Student: A tryptophan sits in a loop at the binding site of our target, a CENP-V/GFA domain-containing protein from Herpotrichiellaceae.

The target sequence is MIKGSCACGRVQYQTAAQPLGVSACHCGTCQKIAGSAFLVFADFPLEELQWTHQPPDLWKRSEIAERGFCKQCGSSMSMRYYEESDRIAMTLGTMELGGSGTAMPSIGAHIFLKEKAPWFVLPDDGAERWDEFSPRSKMSSSNGKQRDG

The starting design, a 92-residue minibinder, is GIPVEDIERWIRYQKDPARARLRRRLRERRGRGPNVSDEEFIESVVERLARRFLERFRKRAPKEVTYEELFEYFEKEFLRALRRFLRRLERQ

Modelled complex:
Amino acid sequence: MIKGSCACGRVQYQTAAQPLGVSACHCGTCQKIAGSAFLVFADFPLEELQWTHQPPDLWKRSEIAERGFCKQCGSSMSMRYYEESDRIAMTLGTMELGGSGTAMPSIGAHIFLKEKAPWFVLPDDGAERWDEFSPRSKMSSSNGKQRDG
Amino acid sequence: GIPVEDIERWIRYQKDPARARLRRRLRERRGRGPNVSDEEFIESVVERLARRFLERFRKRAPKEVTYEELFEYFEKEFLRALRRFLRRLERQ
């Protein structure tokens, strides 16, 4: 069982699934949300995600996606594209690590590198590098997937 | 205790995952995604579950209810709803 929470503990989640994939998103919106060079997401099947305490507040930049956050402490928690209604991305930084039987997640792809912060040097980490979405982020109906922001 | 409006907010956030769980089980049972009629049925199951959940907590003054207890009760009621849902799929 993977568990996660915001910085203040008000928003909490759990999942019995392992991540479908882990991506570092370098788009400008993710940079601003994170206050950093990128924001890392772990994708899960939505049916495997359970909000076990207060749920996040939602921010909708557009009509194609929603972003969850804790309004008390500001932690970015989640993102969903509505065209991928059966998937949810949880921010990796909110996930509790080192639990018994839990594998250590690693970044499999850097996406939206066309907008990479010029002050950040990408590590030689073996991850895939994509200018926009990776092909694996669309295992459902995500052909022609539009970007939120 | 948890205020009633926070319980109402909490149950609203359980709906989409619950729909996804029902869609997954329908897909496994029938080998196809839900059609319009299936989606209407799924919606009716989830809305009834949410309504019954709220009625339980509105009629009782929930002085010492924790989020853990809300989650446990929701999962118990979801599993009951899921069993009924699957039986109805077999009859169609």

How do they meet?

Tutor: All structures and binding effects here are computed, and none is measured. That tryptophan is the target's Trp51. The binder's first helix runs past it, from the target's Asp57 toward Glu47 and Asp86, while the third helix lies against the loop from Gln50 to Gln54. Each candidate is compared with the incumbent, the best design so far.

Student: What does p.Arg24Tyr do in the binder's first helix?

Tutor: It is predicted to bind about as well as the start, which remains the incumbent. Arg24 rests against the target's Glu47 and forms a salt bridge with it. Tyrosine keeps the touch without the charge, suggesting that this bridge is dispensable.

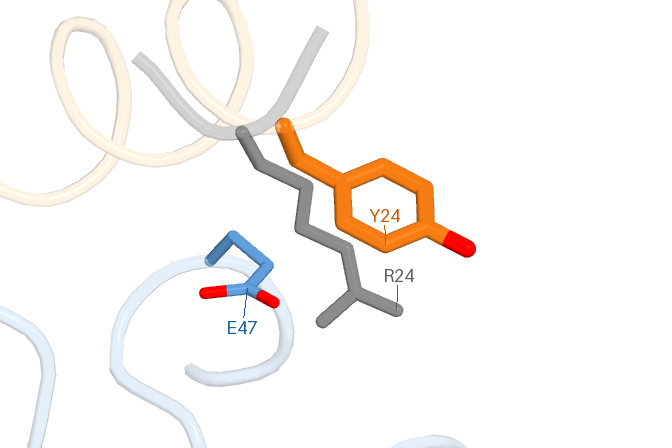
The p.Arg24Tyr mutation beside the target's Glu47, with the old side chain gray, the new one orange and target residues blue. In every panel, a dashed line is a polar contact in that particular model; a bond that most other predictions lack is treated as absent in the text.

Student: And p.Asp16Glu, in the same helix?

Tutor: Predicted binding hardly moves, so the mutation is left behind. Asp16 pairs with the target's Arg80, whereas the longer glutamate leans on Leu46 instead. The binder's Pro17 and Ala20 lose Leu46, and its Arg21 loses Glu47. Keeping the charge evidently need not keep the partner.

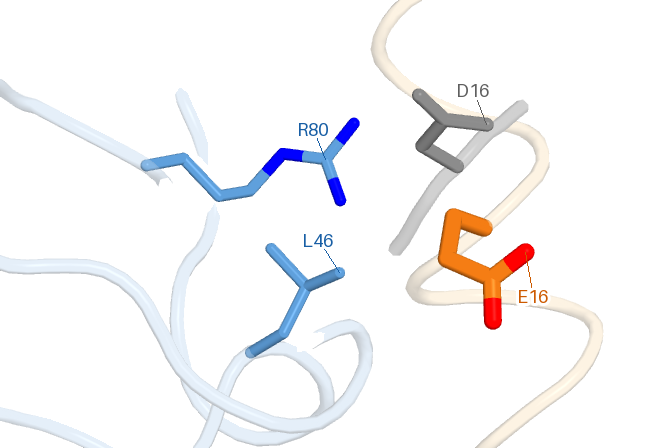
The p.Asp16Glu mutation with the target's Leu46 and Arg80.

Student: What about p.Phe71Leu in the third helix?

Tutor: That is predicted to bind far better and becomes the incumbent. Leucine lies against the target's Gln50 and Thr52, just as phenylalanine does. Elsewhere, the binder's Gln14 gains a hydrogen bond to the backbone of Trp51, and its Pro17 reaches Glu47. Perhaps the smaller hydrophobic side chain lets the first helix settle more snugly.

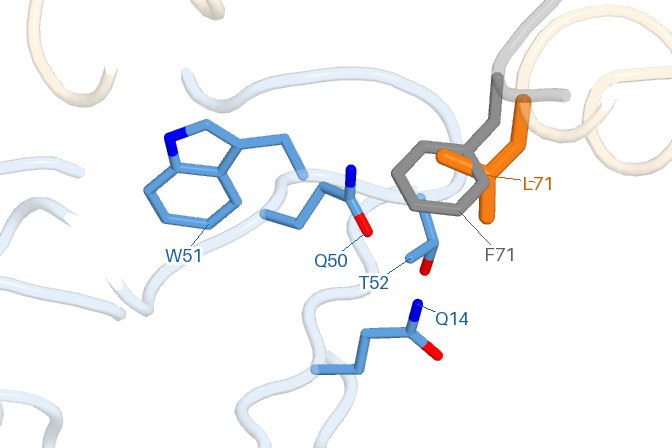
The p.Phe71Leu mutation with the target's Gln14, Gln50, Trp51 and Thr52.

Student: How does p.Trp10Phe fare in the first helix?

Tutor: It is predicted to weaken binding greatly and is dropped. In the incumbent, Trp10 hydrogen-bonds to the target's backbone at Trp51 and His53. Phenylalanine has no ring NH to donate and only grazes those residues and Pro55, which plausibly explains the loss. The binder's Pro17 also slips off Glu47.

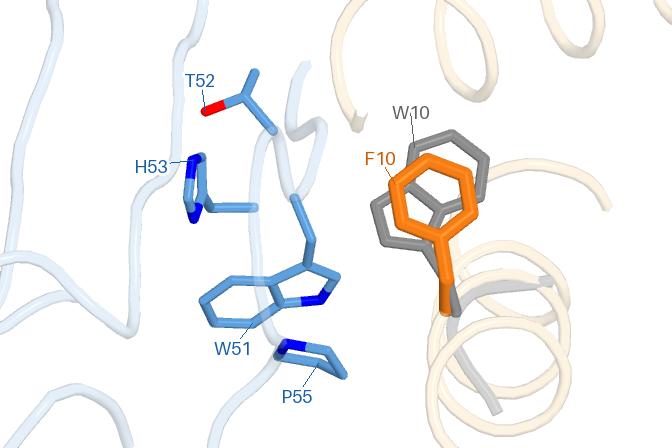
The p.Trp10Phe mutation with the target's Trp51, Thr52, His53 and Pro55.

Student: And p.Tyr13Gly, a turn further along?

Tutor: Expect a much weaker binder, so the incumbent stands. Tyr13 nestles among the target's Trp51, Pro55, Pro56 and Leu58, and hydrogen-bonds to the backbone of Pro56. With glycine, no reliable placement of the binder emerges. Removing the ring presumably leaves that hydrophobic patch unfilled.

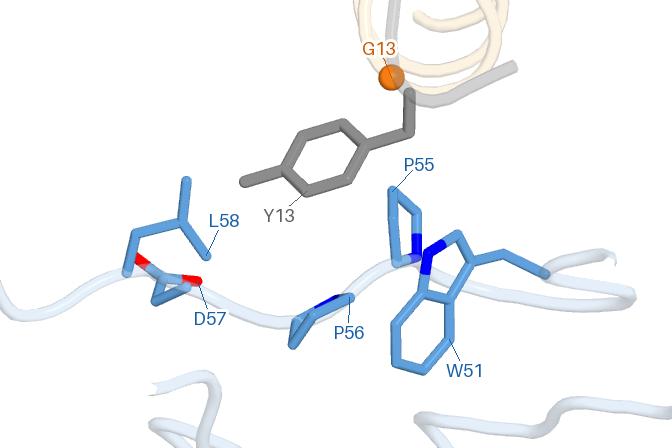
The p.Tyr13Gly variant laid onto the earlier pose, with the target's Trp51, Pro55, Pro56, Asp57 and Leu58.

Student: What happens with p.Trp10Phe + p.Tyr13Gly + p.Asn35Thr?

Tutor: Together they are predicted to strengthen binding, and all three enter the incumbent. Phe10 only brushes the target's loop from Trp51 to Pro55, but the backbone of Gly13 now hydrogen-bonds to Trp51. The binder's Asp6 gains packing and a backbone hydrogen bond with Gln54, although its Arg9 comes near the like-charged target Arg10 and its Pro17 loses Glu47. Position 35, in a binder loop, has no lasting target contact either way.

Shrinking both aromatics may allow a close approach that neither change permits alone. Thr35 is never tested separately, though, so the credit belongs to the combination.

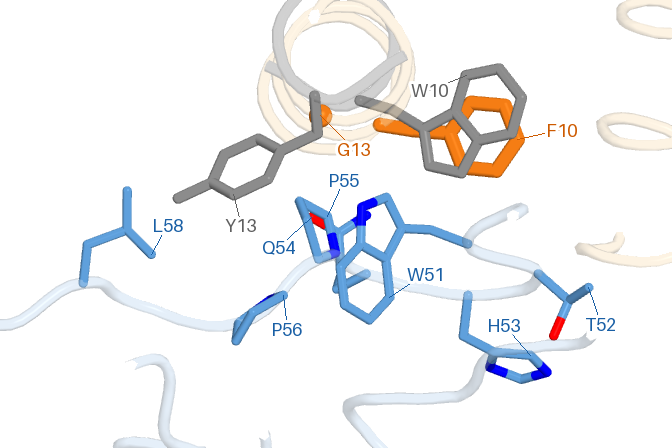
The p.Tyr13Gly and p.Trp10Phe mutations with the target's Trp51, Thr52, His53, Gln54, Pro55, Pro56 and Leu58.

Student: What comes of p.Lys63Arg, in a binder loop?

Tutor: This candidate is predicted to bind worse and is set aside. Both side chains are positive and neither stays in touch with the target, so the contacts do not explain the decline.

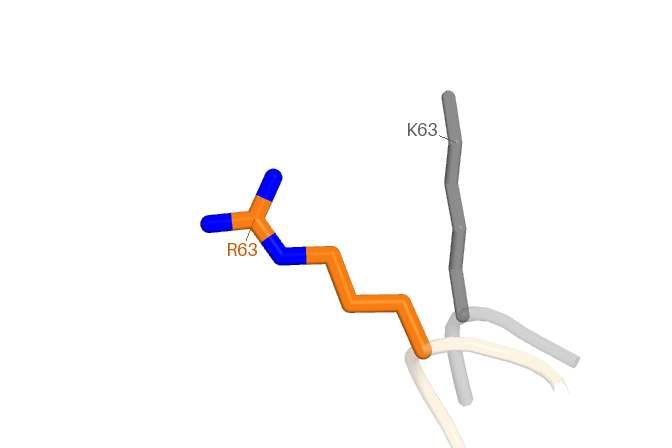
The p.Lys63Arg mutation, with no target residue close enough to draw.

Student: How about p.Asp16Glu + p.Arg21Leu + p.Arg24Ala, all in the first helix?

Tutor: They are predicted to weaken binding sharply, and none is kept. In the incumbent, Asp16 bridges to the target's Arg80 while sitting near the like-charged Glu66. Arg21 and Arg24 both lie on Glu47, the former bonding to its backbone and the latter pairing with its charge. The candidate has no dependable pose. Stripping both arginines from an acidic patch could be responsible, but the mutations cannot be separated here.

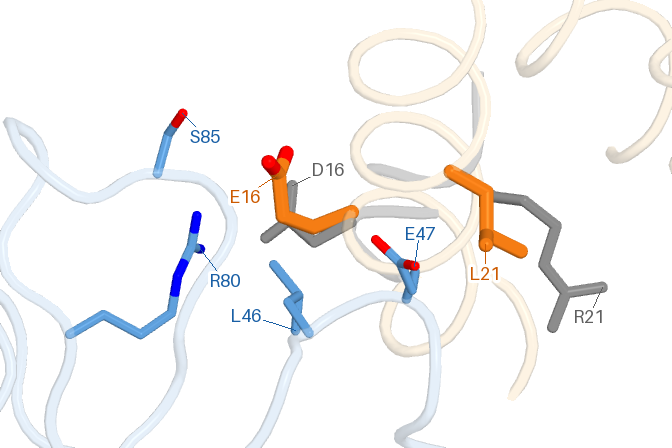
The p.Asp16Glu and p.Arg21Leu mutations laid onto the earlier pose, with the target's Leu46, Glu47, Arg80 and Ser85.

Student: And p.Ala20Glu, on that same face?

Tutor: It is expected to be a far weaker binder and goes no further. Ala20 tucks its methyl group against the target's Leu46 and Glu47, whereas the glutamate version cannot be placed with confidence. Probably the space is too tight, and a negative charge is unwelcome near Glu47 and Asp86.

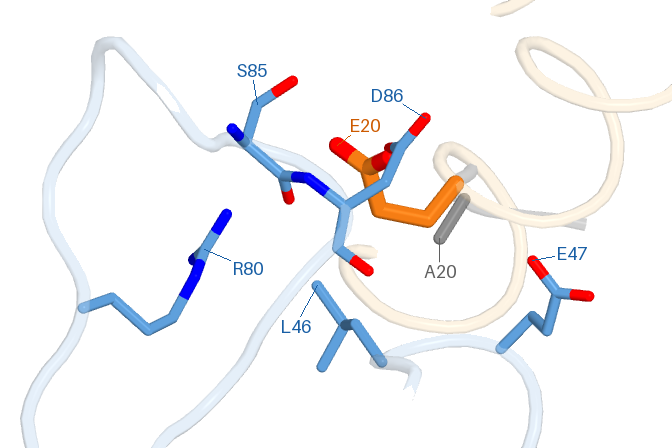
The p.Ala20Glu variant laid onto the earlier pose, with the target's Leu46, Glu47, Arg80, Ser85 and Asp86.

Student: What does p.Glu68Pro do in the third helix?

Tutor: It is predicted to bind better, making it the incumbent. Neither residue holds a contact with the target, and the binder's Arg24 actually loses its bridge to Glu47, so the contacts give no reason for the gain. Proline is often tolerated near the start of a helix and might stiffen this one, but that is conjecture.

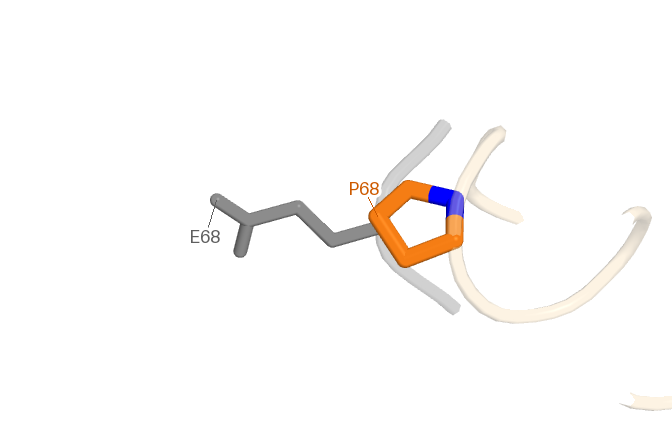
The p.Glu68Pro mutation, with no target residue within drawing range.

Student: What about p.Ile11Val + p.Lys76Arg + p.Leu79Glu?

Tutor: Predicted binding is essentially unchanged, and the incumbent stays. Position 11 in the first helix and positions 76 and 79 in the third have no persistent target contacts before or after. The binder's Ala20 gains a touch on Asp86 while its Arg23 nears the target's positive Arg80, and these effects may offset each other.

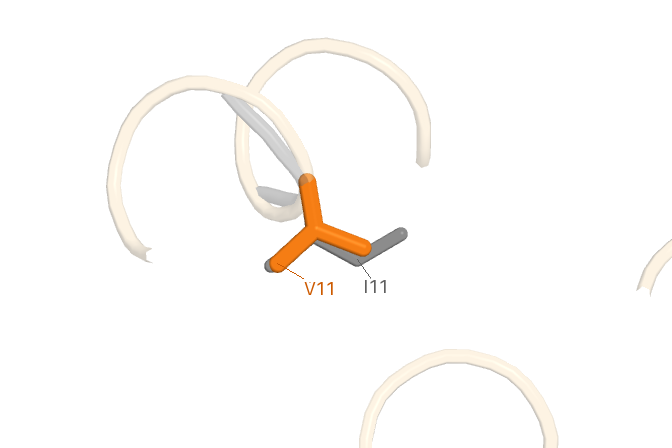
The p.Ile11Val mutation, with no target residue near enough to show.

Student: And p.Arg60Lys, in a binder loop?

Tutor: It is expected to be neither a stronger nor a weaker binder, and is not adopted. The positive charge is preserved, and neither residue engages the target steadily.

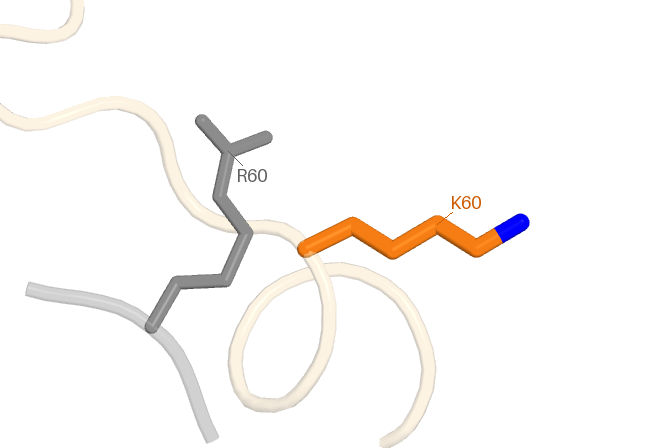
The p.Arg60Lys mutation, with the old binder laid onto the new pose and no target residue close enough to draw.

Student: How does p.Glu69Gly turn out, in the third helix?

Tutor: That candidate is predicted to bind much worse and is discarded. Position 69 has no stable target contact in either form, yet the pose shifts. The binder's Gln14 stops packing against Trp51, and its Arg23 and Arg27 lose their salt bridges to Asp86. Glycine's flexibility may loosen the helix and disturb how the whole binder sits.

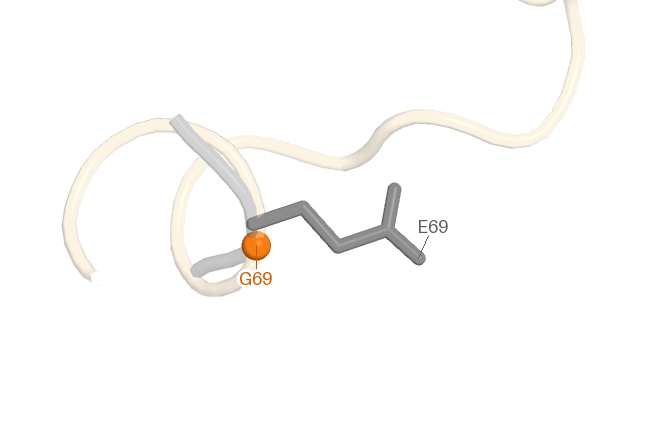
The p.Glu69Gly mutation, with the old binder laid onto the new pose and no target residue in drawing range.

Student: What about p.Ile7Thr + p.Arg9Ala + p.Lys15Leu, in the first helix?

Tutor: A far weaker binder is expected, so the incumbent holds. Despite its proximity to the target's Arg10, the binder's Arg9 bridges to Asp57 and hydrogen-bonds to Gln54 and the backbone of Pro55. Alanine merely skims Gln54 and Pro55. Positions 7 and 15 make no regular target contact before or after.

Elsewhere, the binder's Phe10 gains packing on Thr52 and His53, and Arg24 recovers its Glu47 bridge. However, Asp16 and Arg21 lose their packing, and Arg23 loses its Asp86 bridge. Removing Arg9 is a plausible cause, though it is not isolated.

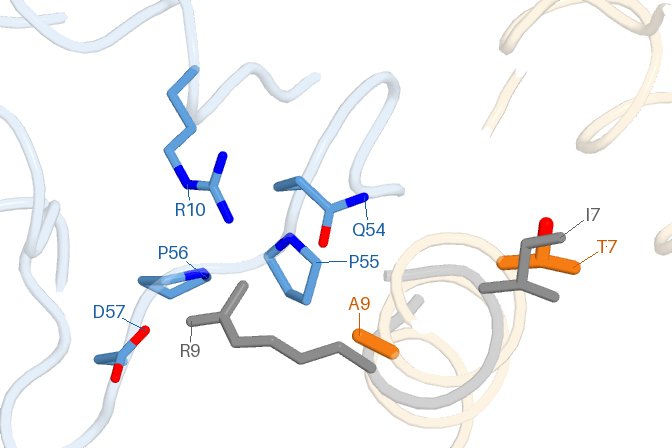
The p.Arg9Ala and p.Ile7Thr mutations with the target's Arg10, Gln54, Pro55, Pro56 and Asp57.

Student: And p.Gly13Glu + p.Arg23Tyr + p.Glu75Gln?

Tutor: The set is predicted to weaken binding severely and is not carried forward. In the incumbent's first helix, Gly13 bonds through its backbone to Trp51 and Arg23 pairs with Asp86; in the third, Glu75 hydrogen-bonds to Gln50. The candidate yields no trustworthy pose. A charge beside the target's hydrophobic patch and a lost salt bridge could both hurt, but no single mutation can be blamed.

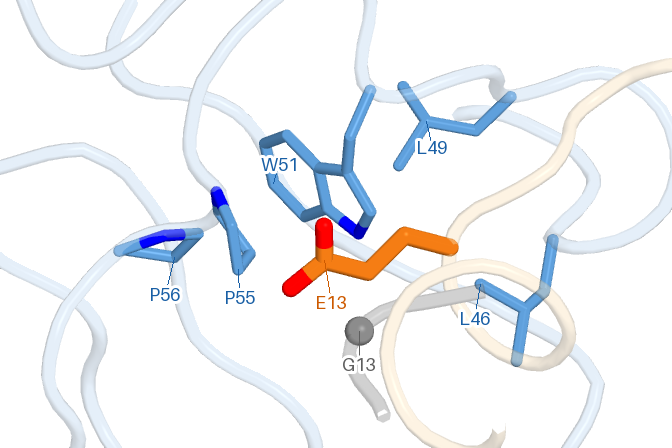
The p.Gly13Glu mutation laid onto the earlier pose, with the target's Leu46, Leu49, Trp51, Pro55 and Pro56.

Student: What does p.Leu79Glu do by itself?

Tutor: It is predicted to bind much like the incumbent, which is retained. Neither leucine nor glutamate at this third-helix position keeps contact with the target, so the added charge seems to matter little.

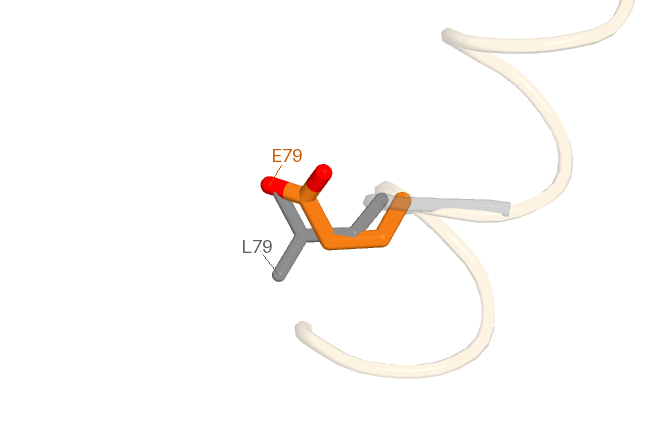
The p.Leu79Glu mutation, with no target residue close enough to show.

Student: Where does that leave the design?

Tutor: The best overall carries p.Trp10Phe + p.Tyr13Gly + p.Asn35Thr + p.Glu68Pro + p.Phe71Leu. It is predicted to bind far better than the start, with a confidently modelled interface.

Its sequence is GIPVEDIERFIRGQKDPARARLRRRLRERRGRGPTVSDEEFIESVVERLARRFLERFRKRAPKEVTYPELLEYFEKEFLRALRRFLRRLERQ

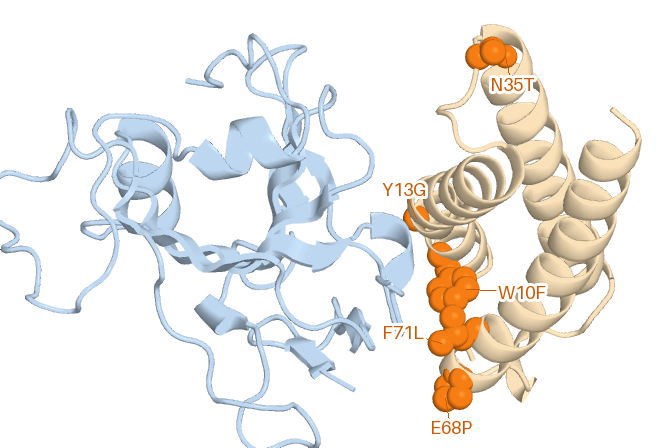
The final complex, with the target pale blue, the binder pale orange and side chains that differ from the start as orange spheres.

Student: So what does this target want from a binder?

Tutor: The predictions favor a close fit along its loop from Gln50 to Pro55. On the binder, Gly13 and Gln14 hydrogen-bond to Trp51, Asp6 and Tyr67 engage Gln54, and Glu75 bonds to Gln50. At position 71, by Thr52, leucine is preferred to phenylalanine. Phe10 and Gly13 are favored only together, in the set that includes Thr35.

Around that loop, the modelled interface pairs opposite charges: binder Asp6 with target Arg10, Arg9 with Asp57, Asp16 with Arg80, and Arg23 and Arg27 with Asp86. The binder's Arg21 and Arg24 rest on Glu47, with Arg24 now bridging to Glu48, while Pro17 and the small Ala20 cover Leu46.

Away from the interface, the predictions favor proline at 68 and lysine over arginine at 63. They argue against glutamate at 20, glycine at 69 and shrinking either position 10 or 13 alone. Less certainly, because those mutations come in groups, they also argue against removing the arginines that face the target's acidic residues.